Designing a nanobody against subunit E of a bacterial NAD(P)H-dependent oxidoreductase

The target is subunit E of a bacterial NAD(P)H-dependent oxidoreductase, possibly just one domain of it. The site comprises two helical stretches and their neighboring loops, and the binder is a 117-residue nanobody (VHH), numbered sequentially along its chain. All structures and outcomes here are computed predictions, with no binding measured.

Target sequence: MSKQFSKEKMDEYEEILTHFPNKKAALLPTLRLVEEEFGYVDTEGCKLVADLLGLSPAYVYGVLTFYTHYNREWHGR

Starting nanobody: QVQLVESGGGLVQAGGSLRLSCAASGITFDLSIMAWYRQDPGKQRALVARIIRNGYTNYDDSVKGRFTISRDNAKNTVHLQMNSLKPEDTAVYYCNALDTEELARYWGQGTQVTVSS

Structure prediction before any mutation:
């Protein structure tokens, strides 16, 4: 099932974008919006972010993998 | 230089239709979020419809089912087909682009839509 941001979350996304110097710098903040909207970040969430920012899905997946590794270690659970 | 030029506004009877067009230049159109906003006198601009690069759309609830946003990436244009118009749709309509490559937002000059009862 494809994921897409609600109108309200798209509003937040547009506001956030204007605060970053480039689309790669906006990547982690955008992934956080996916987590806020859907409760987690999965493959469909990564595809959503790749489409929004015009980044490759592989790049987004790589960043997500690195991010989730750090989160698991930091949370100690 | 960025330009967003709206056209297609005017006066129409309630129940009628209008098609707005916005021609864009100077932006990375295929990576831009394109949108139409409207502004009633004395109020802030409010989103009417948004379309992203993959064709996914958002609509304000008050226009859903009546308005259709579309984009033509080959011509760098975005359109708003407005059907079943109501007097409360009367406003200045603005084309808007958020260029994801430049991370910058641009506005057109606006086109008046007036719906008479």
């Amino acid at each position: 099932m494809s994921k897409q941001f609600s109108k309200e979350k798209m509003d937040e996304y547009e506001e956030i974008l204007t605060h970053f110097p480039n689309k790669k710098a906006a990547l982690l903040p955008t992934l956080r919006l996916v987590e806020e909207e859907f409760g987690y970040v999965d493959t469909e969430g990564c595809k959503l972010v790749a489409d929004l920012l015009g980044l490759s899905p592989a790049y987004v997946y790589g960043v997500l993998t690195f991010y989730t590794h750090y989160n698991r270690e930091w949370h100690g659970r | 230089q960025v330009q967003l030029v709206e056209s297609g506004g005017g006066l129409v009877q309630a129940g009628g239709s209008l098609r707005l067009s916005c021609a864009a230049s100077g932006i990375t159109f295929d990576l831009s979020i394109m949108a139409w906003y409207r502004q009633d006198p004395g109020k802030q601009r409010a989103l009417v419809a948004r379309i992203i690069r993959n064709g996914y759309t958002n609509y304000d609830d008050s226009v859903k089912g009546r308005f259709t946003i579309s984009r033509d990436n080959a011509k760098n244009t975005v359109h708003l087909q407005m059907n079943s118009l109501k007097p409360e749709d009367t406003a200045v309509y603005y084309c808007n682009a958020l260029d994801t490559e430049e991370l910058a937002r641009y506005w057109g000059q606006g086109t008046q839509v007036t719906v008479s009862s």

Each design modifies the working design, the best so far, and is compared with it. All replacements are in the binder.

Arg50→Gln likely disfavors complex formation, by a large predicted margin. In the starting design, this CDR2 arginine lies against target Met10 and forms salt bridges with target Asp11 and Glu14. Glutamine is shorter and neutral, so it cannot balance the two acids, which may be why the variant has no reliable docked structure.

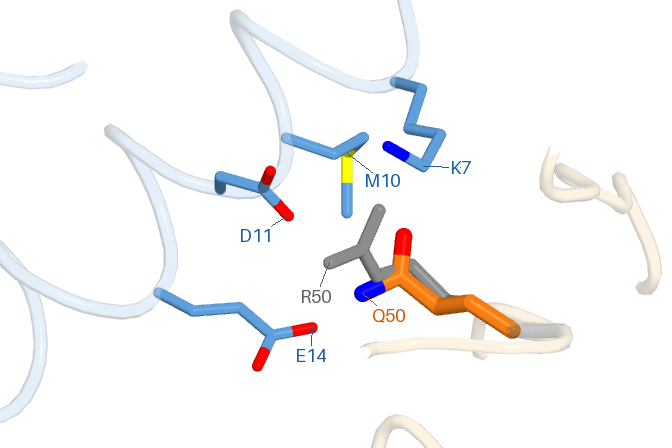
Arg50→Gln, overlaid on the earlier pose, near target Met10, Asp11 and Glu14, with the old side chain gray, the new one orange and target residues blue. These views use one predicted model apiece and draw its polar contacts as dashes; some don't hold up in repeat predictions, and the text doesn't count them.

For Leu31→Ile/Ile33→Thr/Leu98→Tyr, predicted binding worsens sharply. In CDR1, Leu31 only grazes the target, while Ile33 rests on target Tyr13 and Glu14. Leu98 in CDR3 covers target Glu14 and Leu17. The variant finds no convincing placement. Added polarity at 33 or bulk at 98 could disturb the fit against this helix, but the effects cannot be separated.

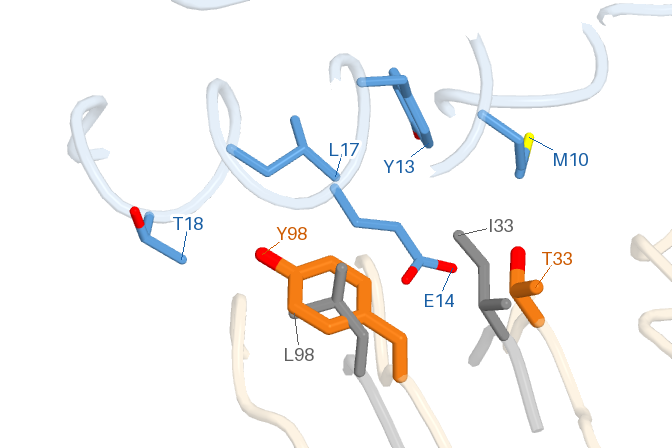
Leu98→Tyr and Ile33→Thr beside target Tyr13, Glu14 and Leu17.

The Asn58→Phe/Arg105→Lys variant probably binds less strongly, according to the model. In CDR2, Asn58 touches target Lys7, whereas phenylalanine spreads over target Gln4, Ser6, Lys7 and Met10. In CDR3, Lys105 contacts target Glu14 and Thr18 but lacks the salt bridge that arginine makes with Glu14. The wider contact apparently does not make up for lost polar bonding, though either replacement could be responsible.

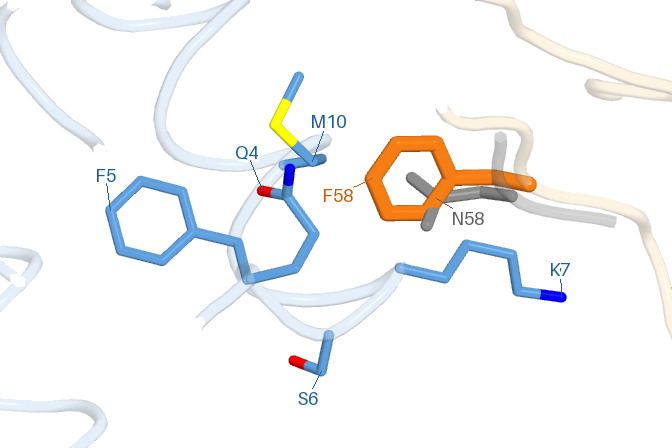
Asn58→Phe beside target Gln4, Ser6, Lys7 and Met10.

Asn54→Asp/Leu98→Ser brings a steep decline in predicted affinity. Binder Asn54 in CDR2 hydrogen-bonds to target Asp51, so aspartate would bring two negative charges together. Serine at 98 would remove most of the nonpolar cover over target Glu14 and Leu17. Either could explain why the model cannot settle on a complex.

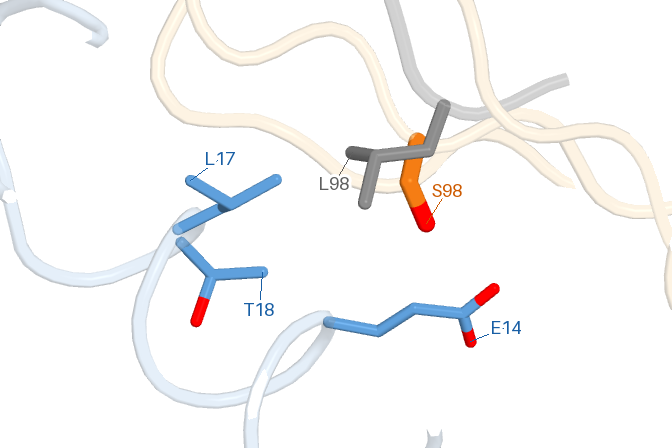
Leu98→Ser near target Glu14, Leu17 and Thr18.

With Tyr56→His/Asn58→Val, predicted affinity is greatly diminished. The original CDR2 residues lean on target Gln4 and Lys7, respectively, and the variant yields no dependable pose. Histidine offers a smaller ring and valine has no side-chain hydrogen-bonding groups, which may suit this polar end of the target poorly.

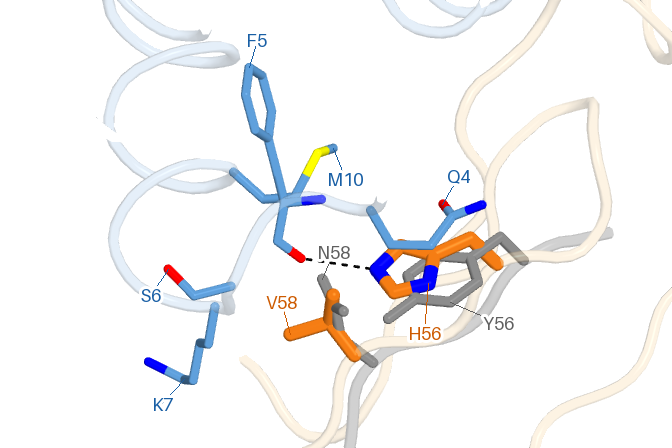
Asn58→Val and Tyr56→His near target Gln4, Phe5, Ser6 and Lys7.

Leu31→Met/Tyr56→Phe/Asn58→Gln is predicted to favor complex formation. Met31 settles against target Gly54, which leucine only brushes, and Phe56 keeps the contact with target Gln4. Gln58, one carbon longer than asparagine, hydrogen-bonds to the backbone of target Phe5 and Ser6 and lies against target Lys7 and Met10.

Target Lys7 also gains a hydrogen bond from the backbone of binder Tyr59 and a salt bridge with framework Asp61, while losing contact with binder Leu47. Binder Thr100 shifts from target Leu53 to Leu17. The new polar network plausibly helps, although no one replacement can be credited. All three enter the working design.

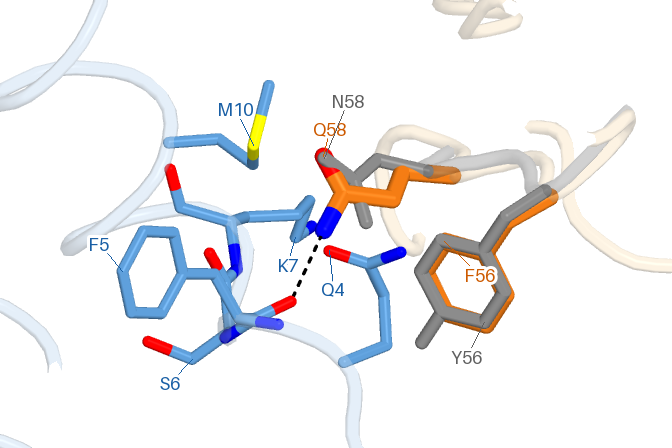
Asn58→Gln and Tyr56→Phe with target Gln4, Phe5, Ser6, Lys7 and Met10.

For Leu103→Tyr, modelled binding worsens greatly. This CDR3 leucine sits against target Leu17 and the loop of Phe20, Pro21 and Asn22. With tyrosine, no credible complex emerges, suggesting that a long, rigid ring is hard to accommodate there.

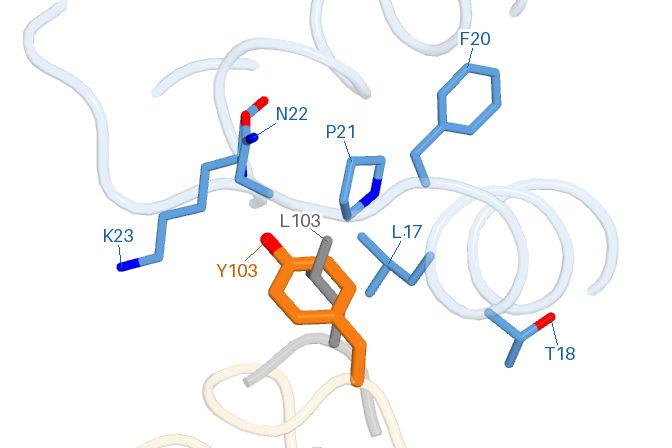
Leu103→Tyr beside target Leu17, Phe20, Pro21 and Asn22.

The Thr100→Val variant is expected to bind more strongly. Threonine in this CDR3 position touches target Leu17, while valine reaches both Leu17 and Leu53 of the target. Trading a hydroxyl for a methyl preserves the shape and likely suits two nonpolar neighbors better. Although binder Glu101 stops packing against target Lys23, Val100 joins the working design.

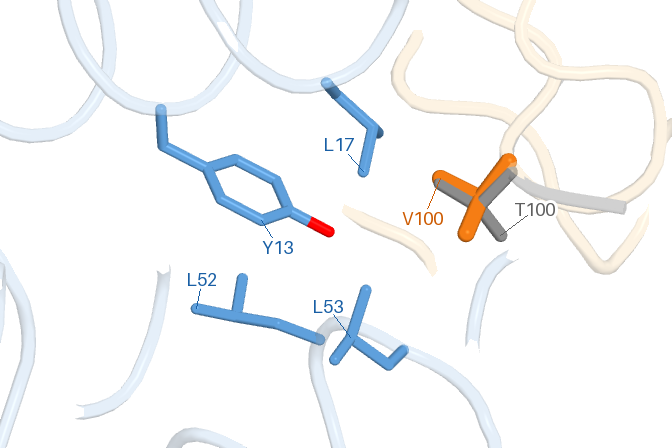
Thr100→Val with target Tyr13, Leu17, Leu52 and Leu53.

Leu103→Ala shows no real departure in predicted affinity. Alanine keeps the contact with target Leu17 but gives up Phe20, Pro21 and Asn22, and binder Glu101 regains its packing on target Lys23. Leucine's contacts with the loop thus seem dispensable, or are offset by that gain. The working design keeps leucine.

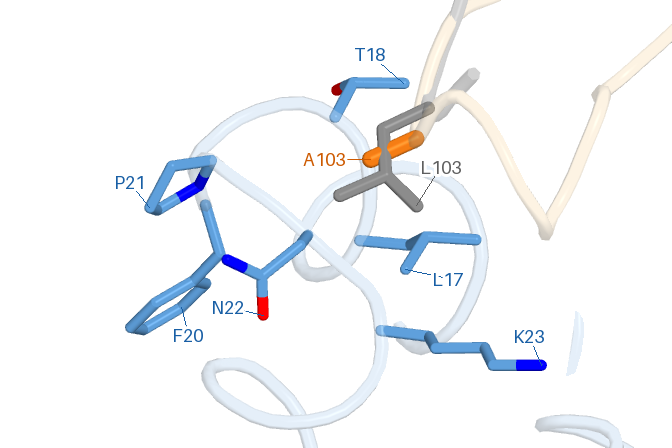
Leu103→Ala near target Leu17 and the Phe20 to Lys23 stretch.

With Arg50→Met, predicted affinity falls far below that of the working design. Methionine could in principle imitate arginine's packing on target Met10, but not its salt bridges with target Asp11 and Glu14. As with glutamine, no reliable pose is found, which points to a need for the charged group.

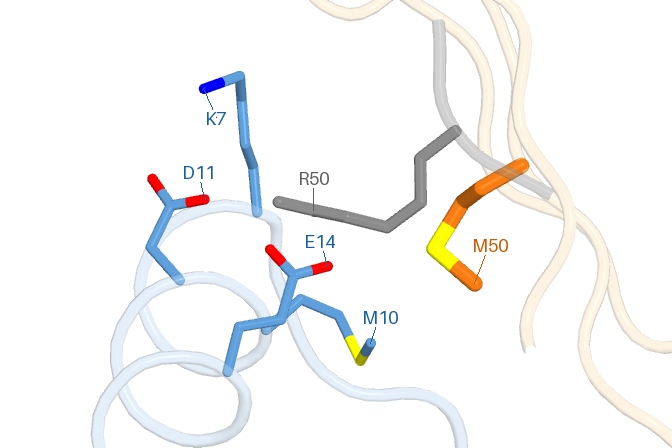
Arg50→Met near target Lys7, Met10, Asp11 and Glu14.

Ile52→Asn/Gln58→Phe is predicted to strongly disfavor complex formation. Binder position 52 in CDR2 only skims target Gln4, Met10 and Leu52, before and after. Phe58 still touches target Lys7 but loses Met10 and cannot make glutamine's hydrogen bonds to the target backbone. The bonds from binder Tyr59 and Asp61 to Lys7 also vanish. Loss of this network is a likely cause, though Asn52 may contribute.

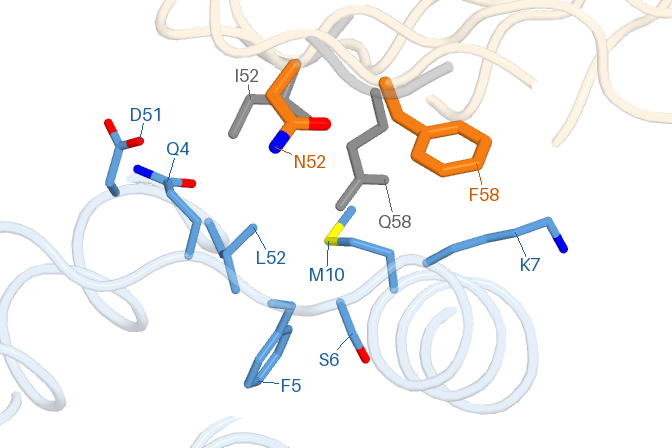
Gln58→Phe and Ile52→Asn near target Gln4, Phe5, Ser6, Lys7, Met10 and Leu52.

For Ile33→Tyr/Phe56→Tyr/Leu103→Phe, predicted binding worsens substantially. Tyr33 keeps isoleucine's contacts, adds target Met10 and Leu52, and hydrogen-bonds to target Tyr13 and the Leu52 backbone. Tyr56 stays on target Gln4, and Phe103 extends to target Lys23 and Ala26. However, three binder–target pairings disappear: Met31 with Gly54, Asp61 with Lys7, and Val100 with Leu17. The added bulk may gain local contacts at the expense of the overall fit.

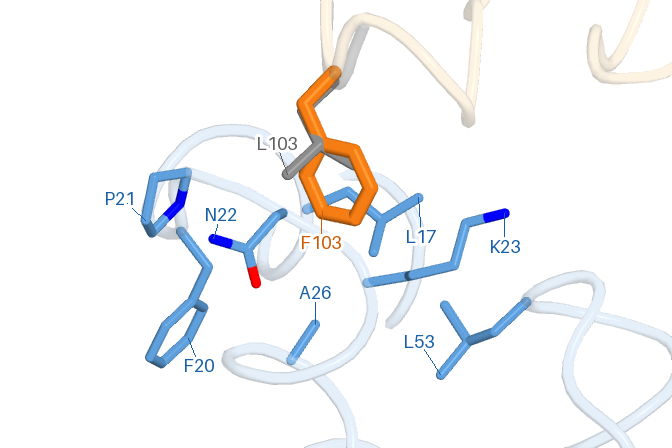
Leu103→Phe with target Leu17, Phe20, Pro21, Asn22, Lys23 and Ala26.

The Glu101→Ala/Leu103→Pro/Arg105→Ser variant probably binds much less strongly, the model suggests. Two CDR3 salt bridges go, from Glu101 to target Lys23 and from Arg105 to target Glu14, and neither small substitute keeps a stable contact. Pro103 retains leucine's contacts except target Phe20, and binder Ile33 slips off Glu14. The lost charge pairs are a reasonable explanation, but proline may also distort the loop.

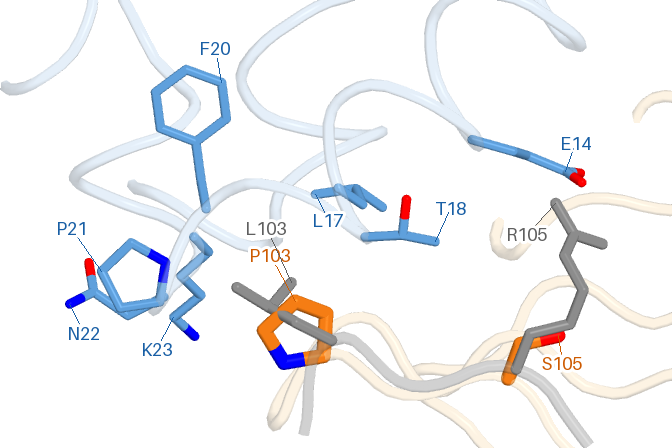
Leu103→Pro and Arg105→Ser near target Glu14, Leu17, Phe20, Pro21 and Asn22.

Leu103→Thr/Ala104→Lys gives an improvement in predicted affinity. Thr103 still touches target Leu17 and Asn22 and trades packing on Phe20 and Pro21 for a hydrogen bond to the Phe20 backbone. A small hydroxyl-bearing residue seems well matched to this loop edge. Ala104 hardly reaches target Thr18 and Lys104 has no lasting contact, so any role it has is not evident from the contacts. Binder Glu101 again packs on target Lys23. Both replacements enter the working design.

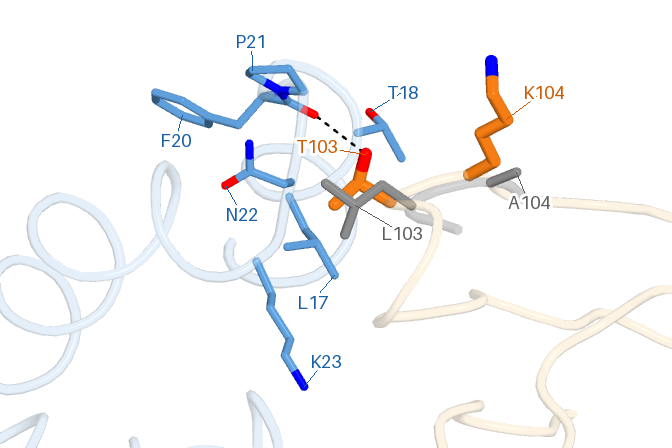
Leu103→Thr and Ala104→Lys near target Leu17, Thr18, Phe20 and Asn22.

With Arg50→Asn/Ile52→Ser/Asn54→Ile, predicted affinity is severely diminished. Binder Ile52 and Asn54 make only glancing contacts in the working design, while Arg50 pairs with target Asp11 and Glu14. The variant has no trustworthy pose. Given the two single replacements of Arg50, its loss could be explanation enough.

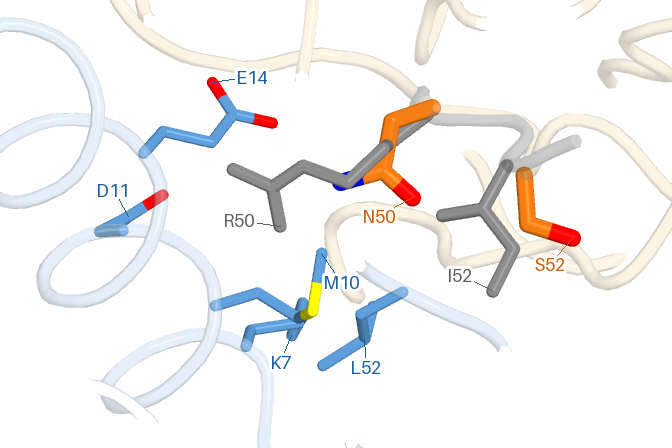
Arg50→Asn and Ile52→Ser, overlaid on the earlier pose, near target Met10, Asp11, Glu14 and Leu52.

Val100→Leu likely disfavors complex formation in the model. Valine spans target Leu17 and Leu53, but leucine touches only Leu53. Both side chains are nonpolar, so the difference appears to be shape, with the shorter, beta-branched one fitting better. Valine stays.

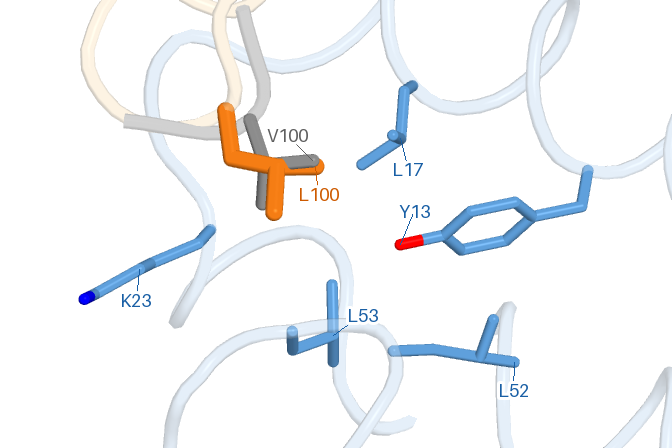
Val100→Leu with target Tyr13, Leu17, Leu52 and Leu53.

For Arg53→Asn/Tyr59→Ile/Thr103→Lys, predicted binding holds. In CDR2, binder Asn53 keeps arginine's hydrogen bond to the backbone of target Asp51 and adds one to that of target Leu52, while Ile59 loses the bond to target Lys7. Lys103 packs on target Leu17, Pro21 and Asn22 without threonine's hydrogen bond. Binder Ile52 gains contact with target Met10, and binder Arg105 loses its packing on target Glu14. Gains and losses may cancel, and nothing is carried forward.

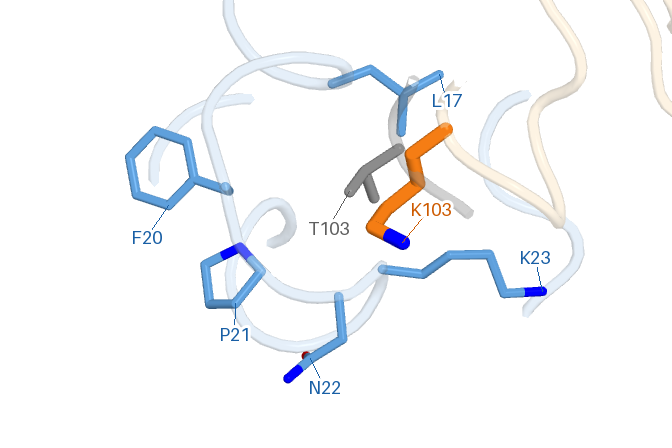
Thr103→Lys with target Leu17, Phe20, Pro21 and Asn22.

The Tyr59→Gln variant is expected to bind about as strongly as the working design. Binder position 59 hydrogen-bonds to target Lys7 through its backbone, and glutamine preserves that bond, which probably explains the tolerance. Tyrosine is retained.

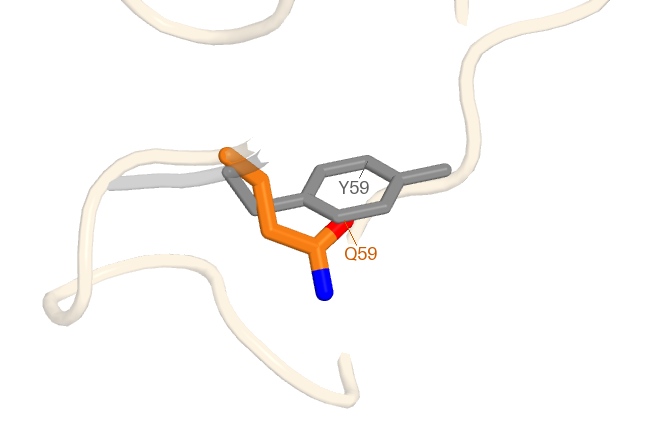
Tyr59→Gln, with no target residue near enough to be drawn.

The best design overall carries Leu31→Met/Tyr56→Phe/Asn58→Gln/Thr100→Val/Leu103→Thr/Ala104→Lys. It is predicted to bind far better than the starting nanobody, and its interface is modelled with confidence.

Final sequence: QVQLVESGGGLVQAGGSLRLSCAASGITFDMSIMAWYRQDPGKQRALVARIIRNGFTQYDDSVKGRFTISRDNAKNTVHLQMNSLKPEDTAVYYCNALDVEETKRYWGQGTQVTVSS

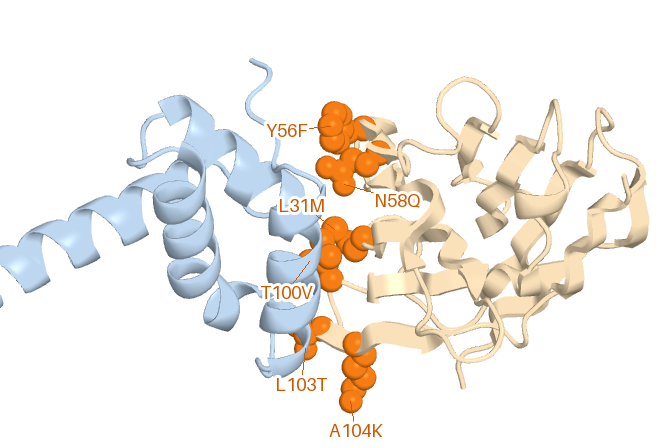
The final complex, with the target pale blue, the binder pale orange and side chains that differ from the start shown as orange spheres.

The predictions favor a binder that matches this target's charges. The clearest case is Arg50, facing target Asp11 and Glu14, where every neutral substitute fares very poorly. Binder Arg105, Glu101 and Asp61 supply further salt bridges to target Glu14, Lys23 and Lys7, respectively, though none is tested alone.

Around these, the predictions favor modestly sized nonpolar side chains in the binder: Val100 between target Leu17 and Leu53, and Ile33 and Leu98 along the helix bearing Glu14, although the last two are only changed in combinations. At the loop edges, the preferred designs hydrogen-bond to the target backbone, with binder Gln58 reaching Phe5 and binder Thr103 reaching Phe20. Binder position 103 also accepts alanine, and position 59 accepts glutamine.

The predictions argue against neutralizing binder position 50, lengthening valine to leucine at 100, and placing an aromatic ring at 103. Designs with rings at 33, 58 or 98 also fare worse, always alongside other replacements, and sometimes even when the ring touches more of the target.